# Designing a minibinder against Imm1

The target is the immunity protein Imm1 from Streptomyces.

Target sequence: MTNRMEPTEGDLLLAELAALGRHAFPGEEGGMTFLIMAADPGAPDDEDAAYGVLHVLMHAGERADRPAADHREPWSAYLHAADGTYLTTLVNGSPTPLDAVADAARCAREVTERLSRRRRGNFPPVARRFCTF

Starting binder sequence: QDLREFQREFAEILRAVESGGGSSDLKEEAFQLFFQVMFEVRKNGDVKYKDELKALKKEIRSLFKELRKSQ

Folding the sequences together gives this model.
């Protein structure tokens, strides 16, 4: 009867983002779990609204909801246009050792820093065939 | 927005992985394509294309399974 035992890897990243003033939401589709968040911190604080604006998708391999002790894929984060078009990768890499707490903090910091820096300019790359949406 | 086009693209990535090309670039492309398909399904709903969506989900699971095995 102990359903409050262990945070997920996603819970750690949600907390790190919140500490940096960002609110992401858990999502699930097709057996894959992830976090989604609007790129603009001033966007409506609502999961459905995030899909309709410039947004970030985050996942650790095919999941974002493993227990933190089972964090075995590094976090990745992708920036997408409001129409779903992939724009660029914000976070990639394979930290070693792969620690759930450190990786969540890394991902949150890099996403937040990259979004702040890019606020001043366009997100350039739409030349890939996967961006035909 | 064509689900058949998405299925074709996943199949191309799967063939590349099966031919020994399980690079991080292919893994990233697979995830990006998955999110684009997910967005399209969410926007249009899945009722009209139920069988095509089931087939696509199977292709996606097969691809991720192969990606884990290749690297």
């Amino acid at each position: 009867m102990t359903n409050r035992m262990e945070p997920t890897e996603g819970d750690l990243l949600l907390a790190e983002l919140a500490a940096l003033g960002r609110h992401a939401f858990p999502g699930e589709e097709g057996g894959m779990t992830f976090l989604i968040m609007a790129a603009d911190p001033g966007a409506p604080d609502d999961e459905d609204a995030a899909y309709g604006v410039l947004h970030v998708l985050m996942h650790a391999g095919e999941r974002a909801d493993r227990p933190a002790a089972d964090h075995r894929e590094p976090w990745s984060a992708y920036l997408h246009a409001a129409d779903g078009t992939y724009l660029t990768t914000l976070v990639n890499g394979s930290p070693t050792p792969l620690d759930a707490v450190a990786d969540a903090a890394r991902c949150a910091r890099e996403v937040t820093e990259r979004l702040s820096r890019r606020r001043r300019g366009n997100f350039p790359p739409v030349a890939r065939r996967f961006c035909t949406f | 927005q064509d689900l058949r086009e998405f299925q074709r693209e996943f199949a191309e990535i799967l063939r590349a992985v099966e031919s020994g090309g399980g690079s991080s670039d292919l893994k990233e492309e697979a995830f990006q394509l998955f999110f684009q398909v997910m967005f399209e399904v969410r926007k249009n709903g899945d009722v009209k294309y139920k069988d095509e969506l089931k087939a696509l989900k199977k292709e996606i699971r097969s691809l991720f399974k192969e990606l884990r095995k290749s690297q």

Every structure and binding outcome here is computed, and nothing has been measured.

## Binder helix 2 and its neighbours

We begin in binder helix 2, changing Phe31 to Arg and Gln36 to Ile. Predicted affinity falls. Neither this design nor the starting one can be placed reliably on the target, so contacts cannot tell us why. The starting design remains the incumbent, our best so far and the basis for the next change.

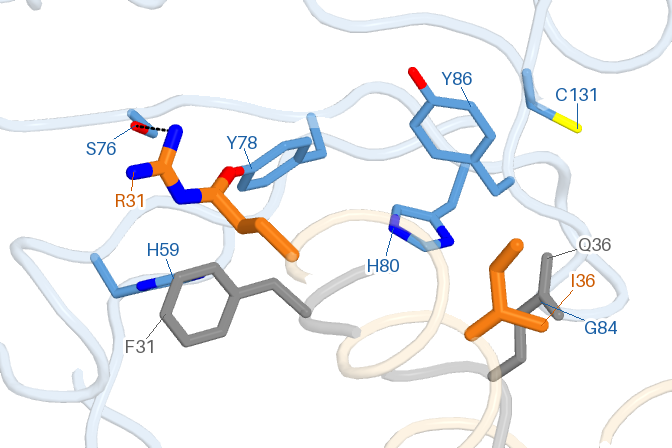
Phe31 to Arg and Gln36 to Ile, with old side chains gray, new ones orange, and target residues, including His59, Tyr78 and Tyr86, blue. Each close-up shows one of several predicted models, with close polar atoms joined by dashes; the text goes by what most predictions agree on, which may be fewer bonds.

Next we change Gln32 to Tyr in helix 2 and Phe64 to Met in helix 3. This design is expected to be a weaker binder. Its position on the target is also uncertain, and we keep neither change.

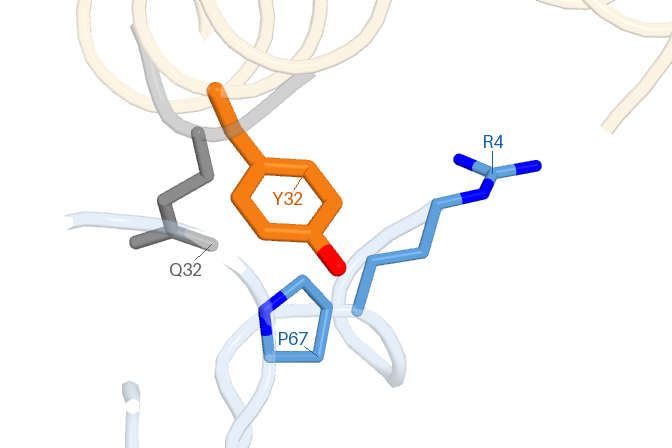
Gln32 to Tyr near target Arg4 and Pro67, with the old binder superimposed on the new pose.

What about Phe31 to Ile alone? Predicted affinity probably falls. A branched aliphatic side chain replaces a ring, but we have no dependable complex to interpret, and the incumbent stays.

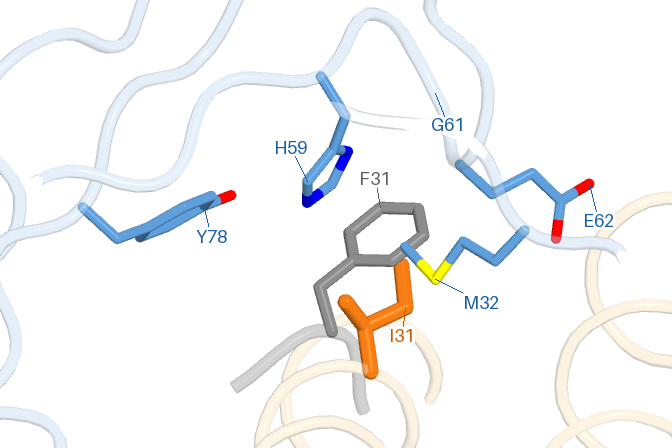
Phe31 to Ile beside target Met32, His59 and Tyr78.

Still in helix 2, we try Phe34 to Gln with Gln36 to Arg. The pair is predicted to weaken binding. The helix becomes more polar, though without a settled binding position the cause stays open.

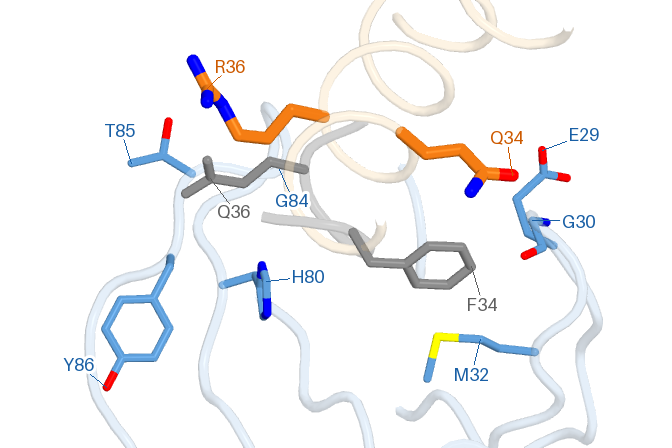
Phe34 to Gln and Gln36 to Arg, with target Glu29, Met32, His80 and Tyr86.

Now take Phe39 to His in helix 2 and Arg61 to Leu in helix 3. Predicted affinity rises sharply, and this becomes the incumbent. For the first time we have a credible complex. Binder His39 hydrogen-bonds to target His55 and nestles against His55, His80 and Gly84, while binder Leu61 rests on target Met32. Histidine offers a ring with polar atoms that phenylalanine lacks, and leucine plausibly suits a methionine better than charged arginine does. Either change, or both, could be responsible.

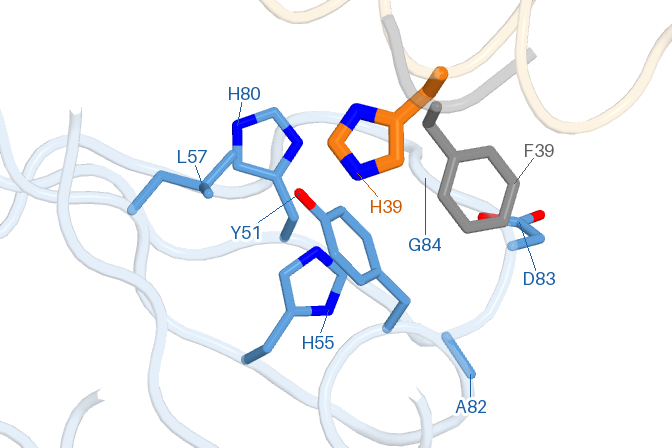
Phe39 to His among target Tyr51, His55, His80 and Gly84.

From there we change binder Glu29 to Leu and Gln32 to Met, both in helix 2. The result is expected to be a weaker binder. Position 29 has no lasting contact either way. Binder Gln32 lies against target Tyr78 and Tyr86 and hydrogen-bonds to the latter, whereas methionine keeps only the Tyr86 packing. That loss may outweigh a new bond from binder Gln36 to the Tyr86 backbone.

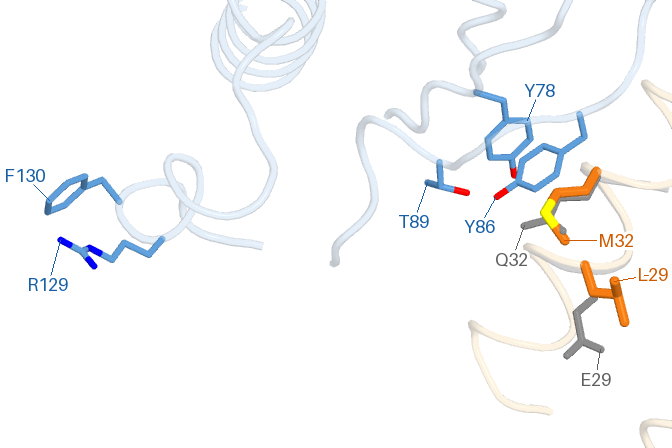
Glu29 to Leu and Gln32 to Met, with target Tyr78, Tyr86 and Phe130.

The next design combines Glu9 to Leu, in helix 1, with Phe64 to Arg. Predicted affinity falls. Neither residue at position 9 engages the target, and Arg64 gives up the ring's faint contact with target Met32 and Glu62. The binder shifts, losing its Gln32 hydrogen bond to target Tyr86 and bringing its Glu18 near target Glu62, where the like charges may repel.

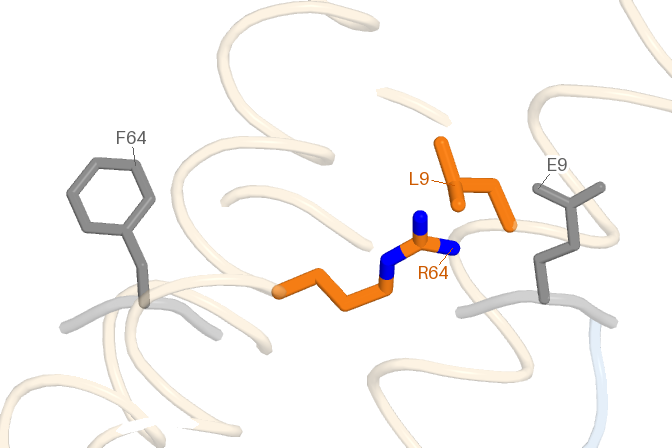
Glu9 to Leu and Phe64 to Arg, with the old binder superimposed on the new pose and no target residue close enough to draw.

Phe64 to Arg alone is also predicted to weaken binding, so this change suffices for a loss. The binder shifts again: its Glu28 trades target Thr89 for Ser76 and Tyr78 as hydrogen-bond partners, and its Glu18 approaches the likewise negative target Glu73. Phe64 may help hold the binder in position despite touching the target so lightly.

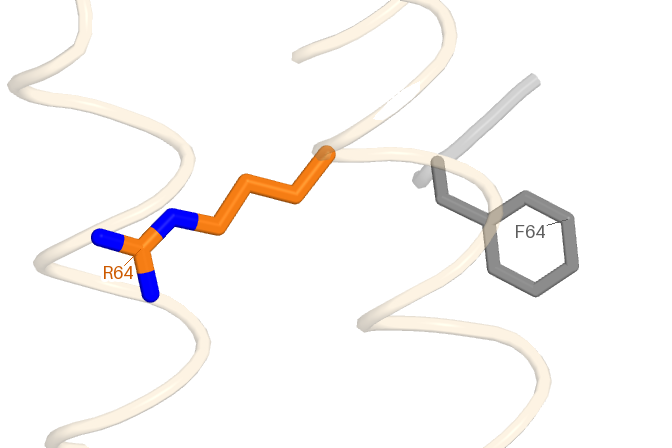
Phe64 to Arg, with the old binder overlaid on the new pose and no target residue within drawing range.

## The middle of helix 2

Consider Phe35 to Leu. Predicted affinity falls steeply. In the incumbent, this ring lies among target Met32, Phe34, Leu57, His59 and Tyr78; with leucine, the binder can no longer be placed reliably. Both side chains are hydrophobic, so this patch seems to need the size or flat shape of the ring.

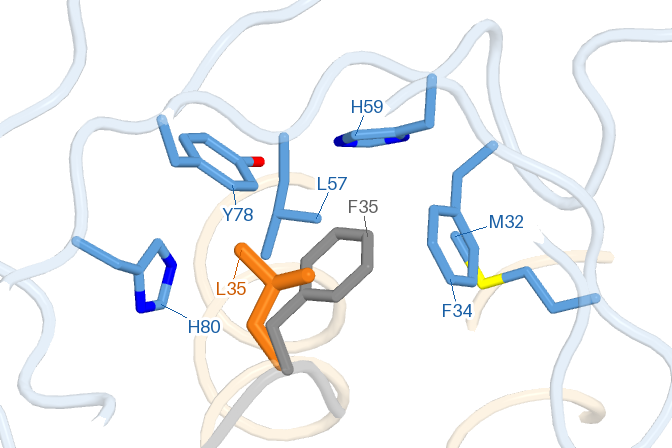
Phe35 to Leu, overlaid on the earlier pose, among target Met32, Phe34, Leu57, His59 and Tyr78.

One turn away, we change Gln32 to Ile. This design is expected to be a much stronger binder, and we carry it forward. Isoleucine gives up the hydrogen bond to target Tyr86 but packs against Tyr78, Tyr86 and now Arg128. Elsewhere, binder Glu12 and Leu26 reach target Phe130, and target Glu73 gains contact with binder Phe64 while losing its salt bridge to binder Lys27. A compact, branched side chain may fit these tyrosines especially well. Methionine is nonpolar too and showed no such benefit, although it came with a second change.

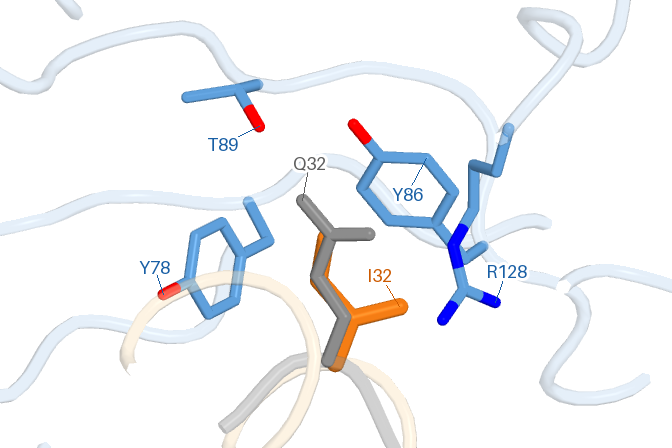
Gln32 to Ile beside target Tyr78, Tyr86, Thr89 and Arg128.

## The charges on helix 3

Here we change Lys57 to Arg and Lys65 to Arg. Predicted affinity rises, and both join the incumbent. Position 57 keeps its salt bridge to target Glu29, while position 65, previously unengaged, now grazes target Gly31 and Glu62. Binder Arg42 also gains a salt bridge to target Glu29. Arginine's reach and broad charged group may suit these acidic residues, but we cannot divide the credit.

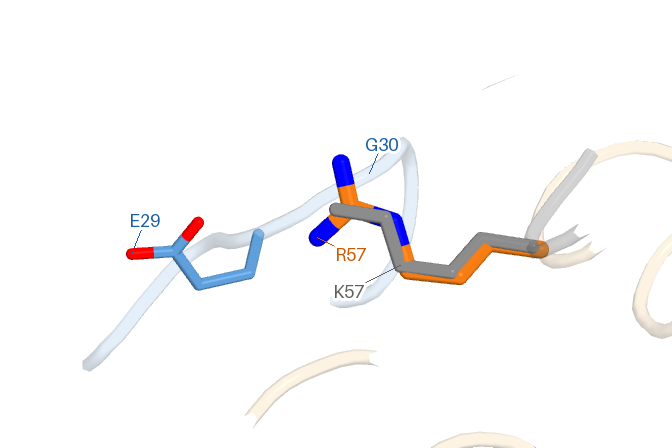
Lys57 to Arg beside target Glu29 and Gly30.

## Helix 1 and the target's C-terminal end

In helix 1, Glu12 to Gln leaves predicted affinity about the same. Glutamine sits more fully against target Phe130, which glutamate only brushes, but this brings no evident benefit. We keep Glu12.

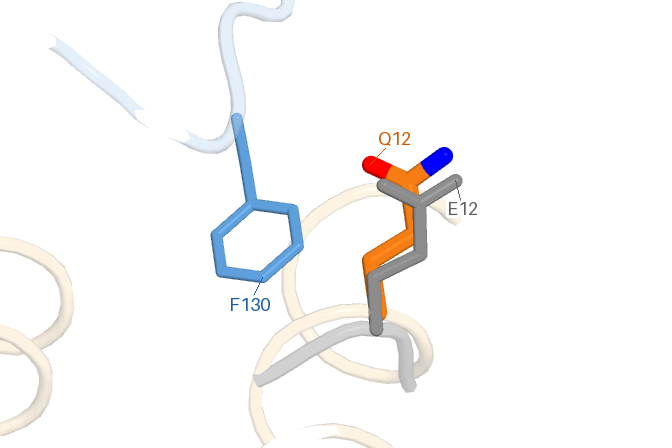
Glu12 to Gln next to target Phe130.

At the binder's N-terminal tip, we try Gln1 to Tyr. It is expected to bind about as well as the incumbent, which stays. Either side chain lies against target Phe133, and the ring apparently adds little.

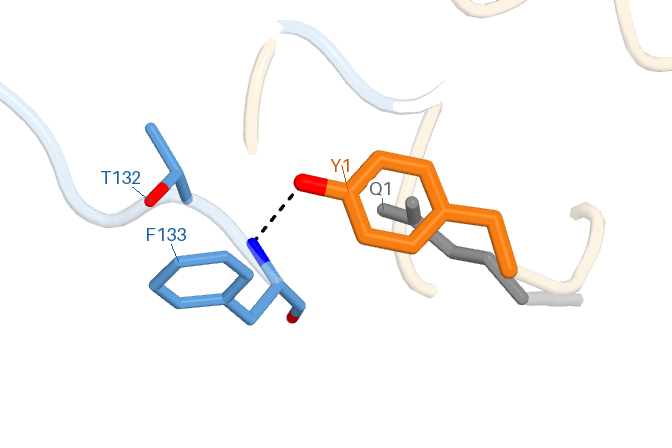
Gln1 to Tyr near target Thr132 and Phe133.

Back in helix 1, Glu9 to Asp makes little difference to predicted affinity. The shorter side chain loses a salt bridge to target Arg128, suggesting that this pairing contributes little. Glu9 remains.

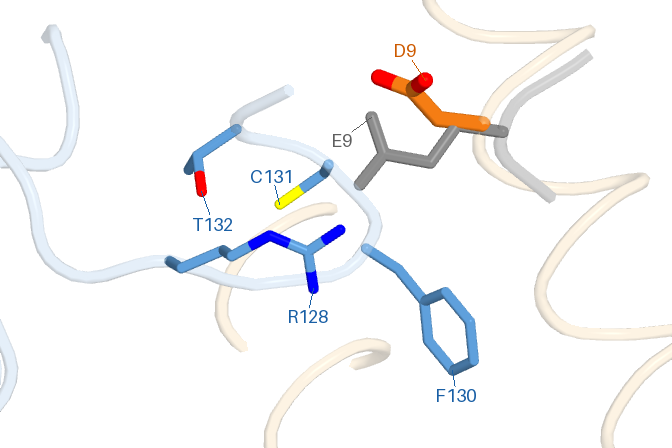
Glu9 to Asp with target Arg128, Phe130, Cys131 and Thr132.

## Around target His59 and Tyr78

Now we pair Phe31 to Thr in helix 2 with Glu52 to Gln in helix 3. Together they are predicted to strengthen binding, and we keep both. Binder Phe31 spreads across target Met32, His59, Gly61, Glu62 and Tyr78. Threonine touches only His59 and Tyr78, but adds a hydrogen bond to His59, and binder Lys27 regains its salt bridge to target Glu73.

Position 52 has no steady contact before or after, so threonine is the likelier contributor, though it is never tested alone. Its small hydroxyl-bearing side chain may offer what isoleucine and arginine did not, but those were tried in the starting design.

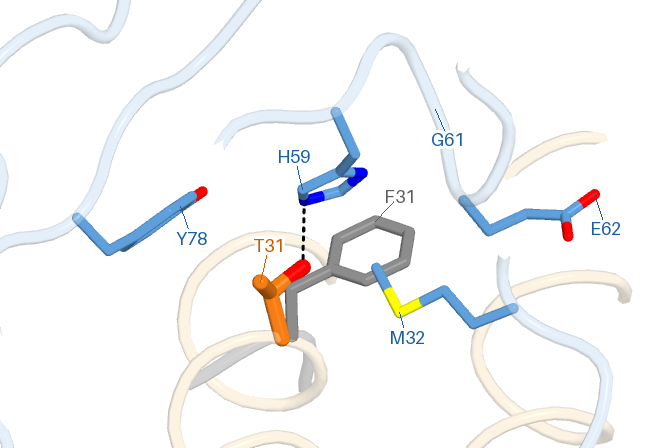
Phe31 to Thr among target Met32, His59, Glu62 and Tyr78.

Along the same helix, we change Ile32 to Glu and Phe35 to Met. We get a far weaker predicted binder, with no reliable placement. One change puts a charge where isoleucine meets target Tyr78 and Tyr86; the other removes the ring from the neighbouring hydrophobic patch. Either could plausibly do the damage.

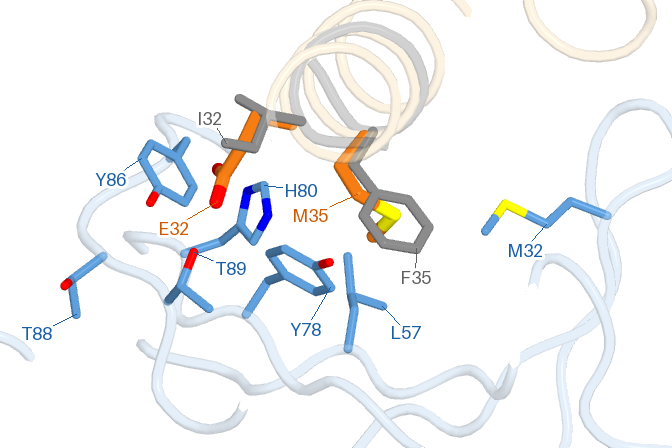
Ile32 to Glu and Phe35 to Met, overlaid on the earlier pose, with target Met32, Leu57, Tyr78 and Tyr86.

## The target's acidic residues

Take Arg42 to Gly in helix 2 with Arg68 to Tyr in helix 3. Predicted affinity falls sharply. Glycine loses arginine's salt bridges to target Glu29 and Asp48 and its contact with Tyr51, and may also loosen the helix. Tyr68 lies against target Gly61 and Glu73, but lacks the salt bridge to Glu62 and the bond to Gly61's backbone. Binder Thr31 loses its hydrogen bond too, so several losses may add up.

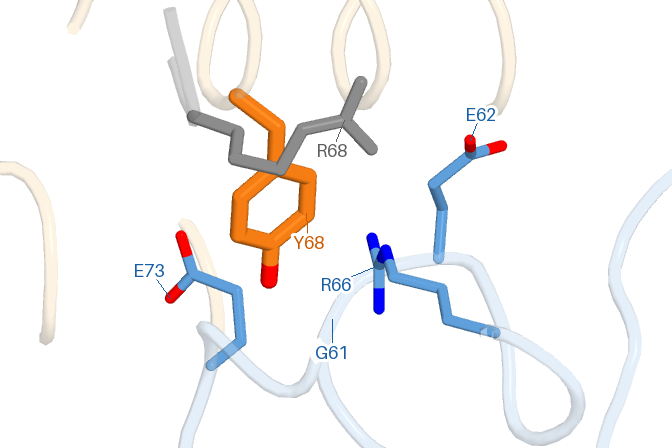
Arg68 to Tyr with target Gly61, Glu62, Arg66 and Glu73.

What about Arg42 to Ala with Arg57 to His? This design is expected to be a much weaker binder. Ala42 only skims target Tyr51, and His57 touches target Glu29 and Gly30 without forming a salt bridge. Target Glu29 thus loses its arginine partners, a likely cost, and binder Arg65 also lets go of target Glu62.

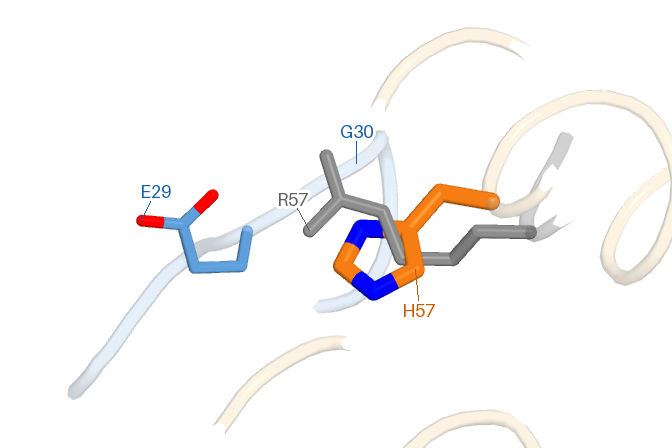
Arg57 to His beside target Glu29 and Gly30.

In helix 3, we change Arg65 to Lys and Arg68 to Phe. The pair is predicted to weaken binding. Lys65 still touches target Glu62, and Phe68 meets target Gly61 and Glu73. However, the salt bridges to Glu62 and the bonds to the target backbone at Gly31 and Gly61 disappear, as does binder Thr31's hydrogen bond. Removing a like charge near target Arg66 apparently does not compensate.

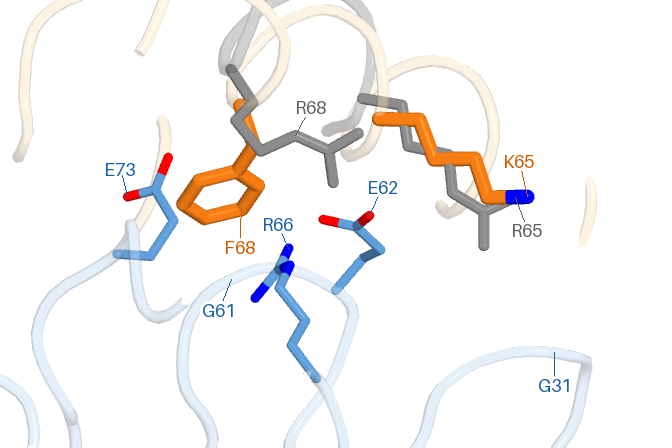
Arg65 to Lys and Arg68 to Phe, with target Gly31, Gly61, Glu62 and Glu73.

## The whole interface

The best design overall carries Phe31 to Thr, Gln32 to Ile, Phe39 to His, Glu52 to Gln, Lys57 to Arg, Arg61 to Leu and Lys65 to Arg. It is expected to be a far stronger binder than the starting design.

Final binder sequence: QDLREFQREFAEILRAVESGGGSSDLKEEATILFFQVMHEVRKNGDVKYKDQLKALRKEILSLFRELRKSQ

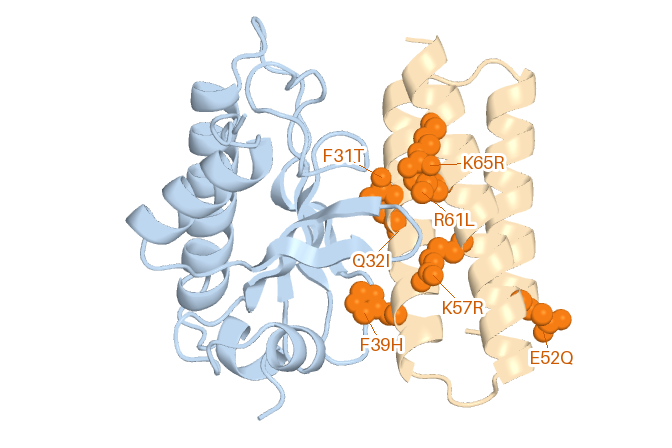
The final complex, with the target pale blue, the binder pale orange, and side chains that differ from the start as orange spheres.

So what does Imm1 want? The predictions favor a hydrophobic centre on binder helix 2: phenylalanine at 35 for the patch around target Phe34 and Leu57, and compact isoleucine at 32 for target Tyr78 and Tyr86. Single changes support both, along with phenylalanine over arginine at binder position 64.

Around that centre, they favor hydrogen-bonding side chains, with binder Thr31 facing target His59 and binder His39 facing target His55, plus leucine at binder position 61. They also favor binder arginines at 42 and 57 for target Glu29, and at 65 and 68 for target Glu62 and the nearby backbone. These preferences come from paired changes, so each is less certain individually.

The changes tried alone in helix 1 and at the N-terminus make little difference. What the predictions advise against is removing the ring at 35, putting charge at 32 or 64, and stripping away the arginines that face the target's acidic residues.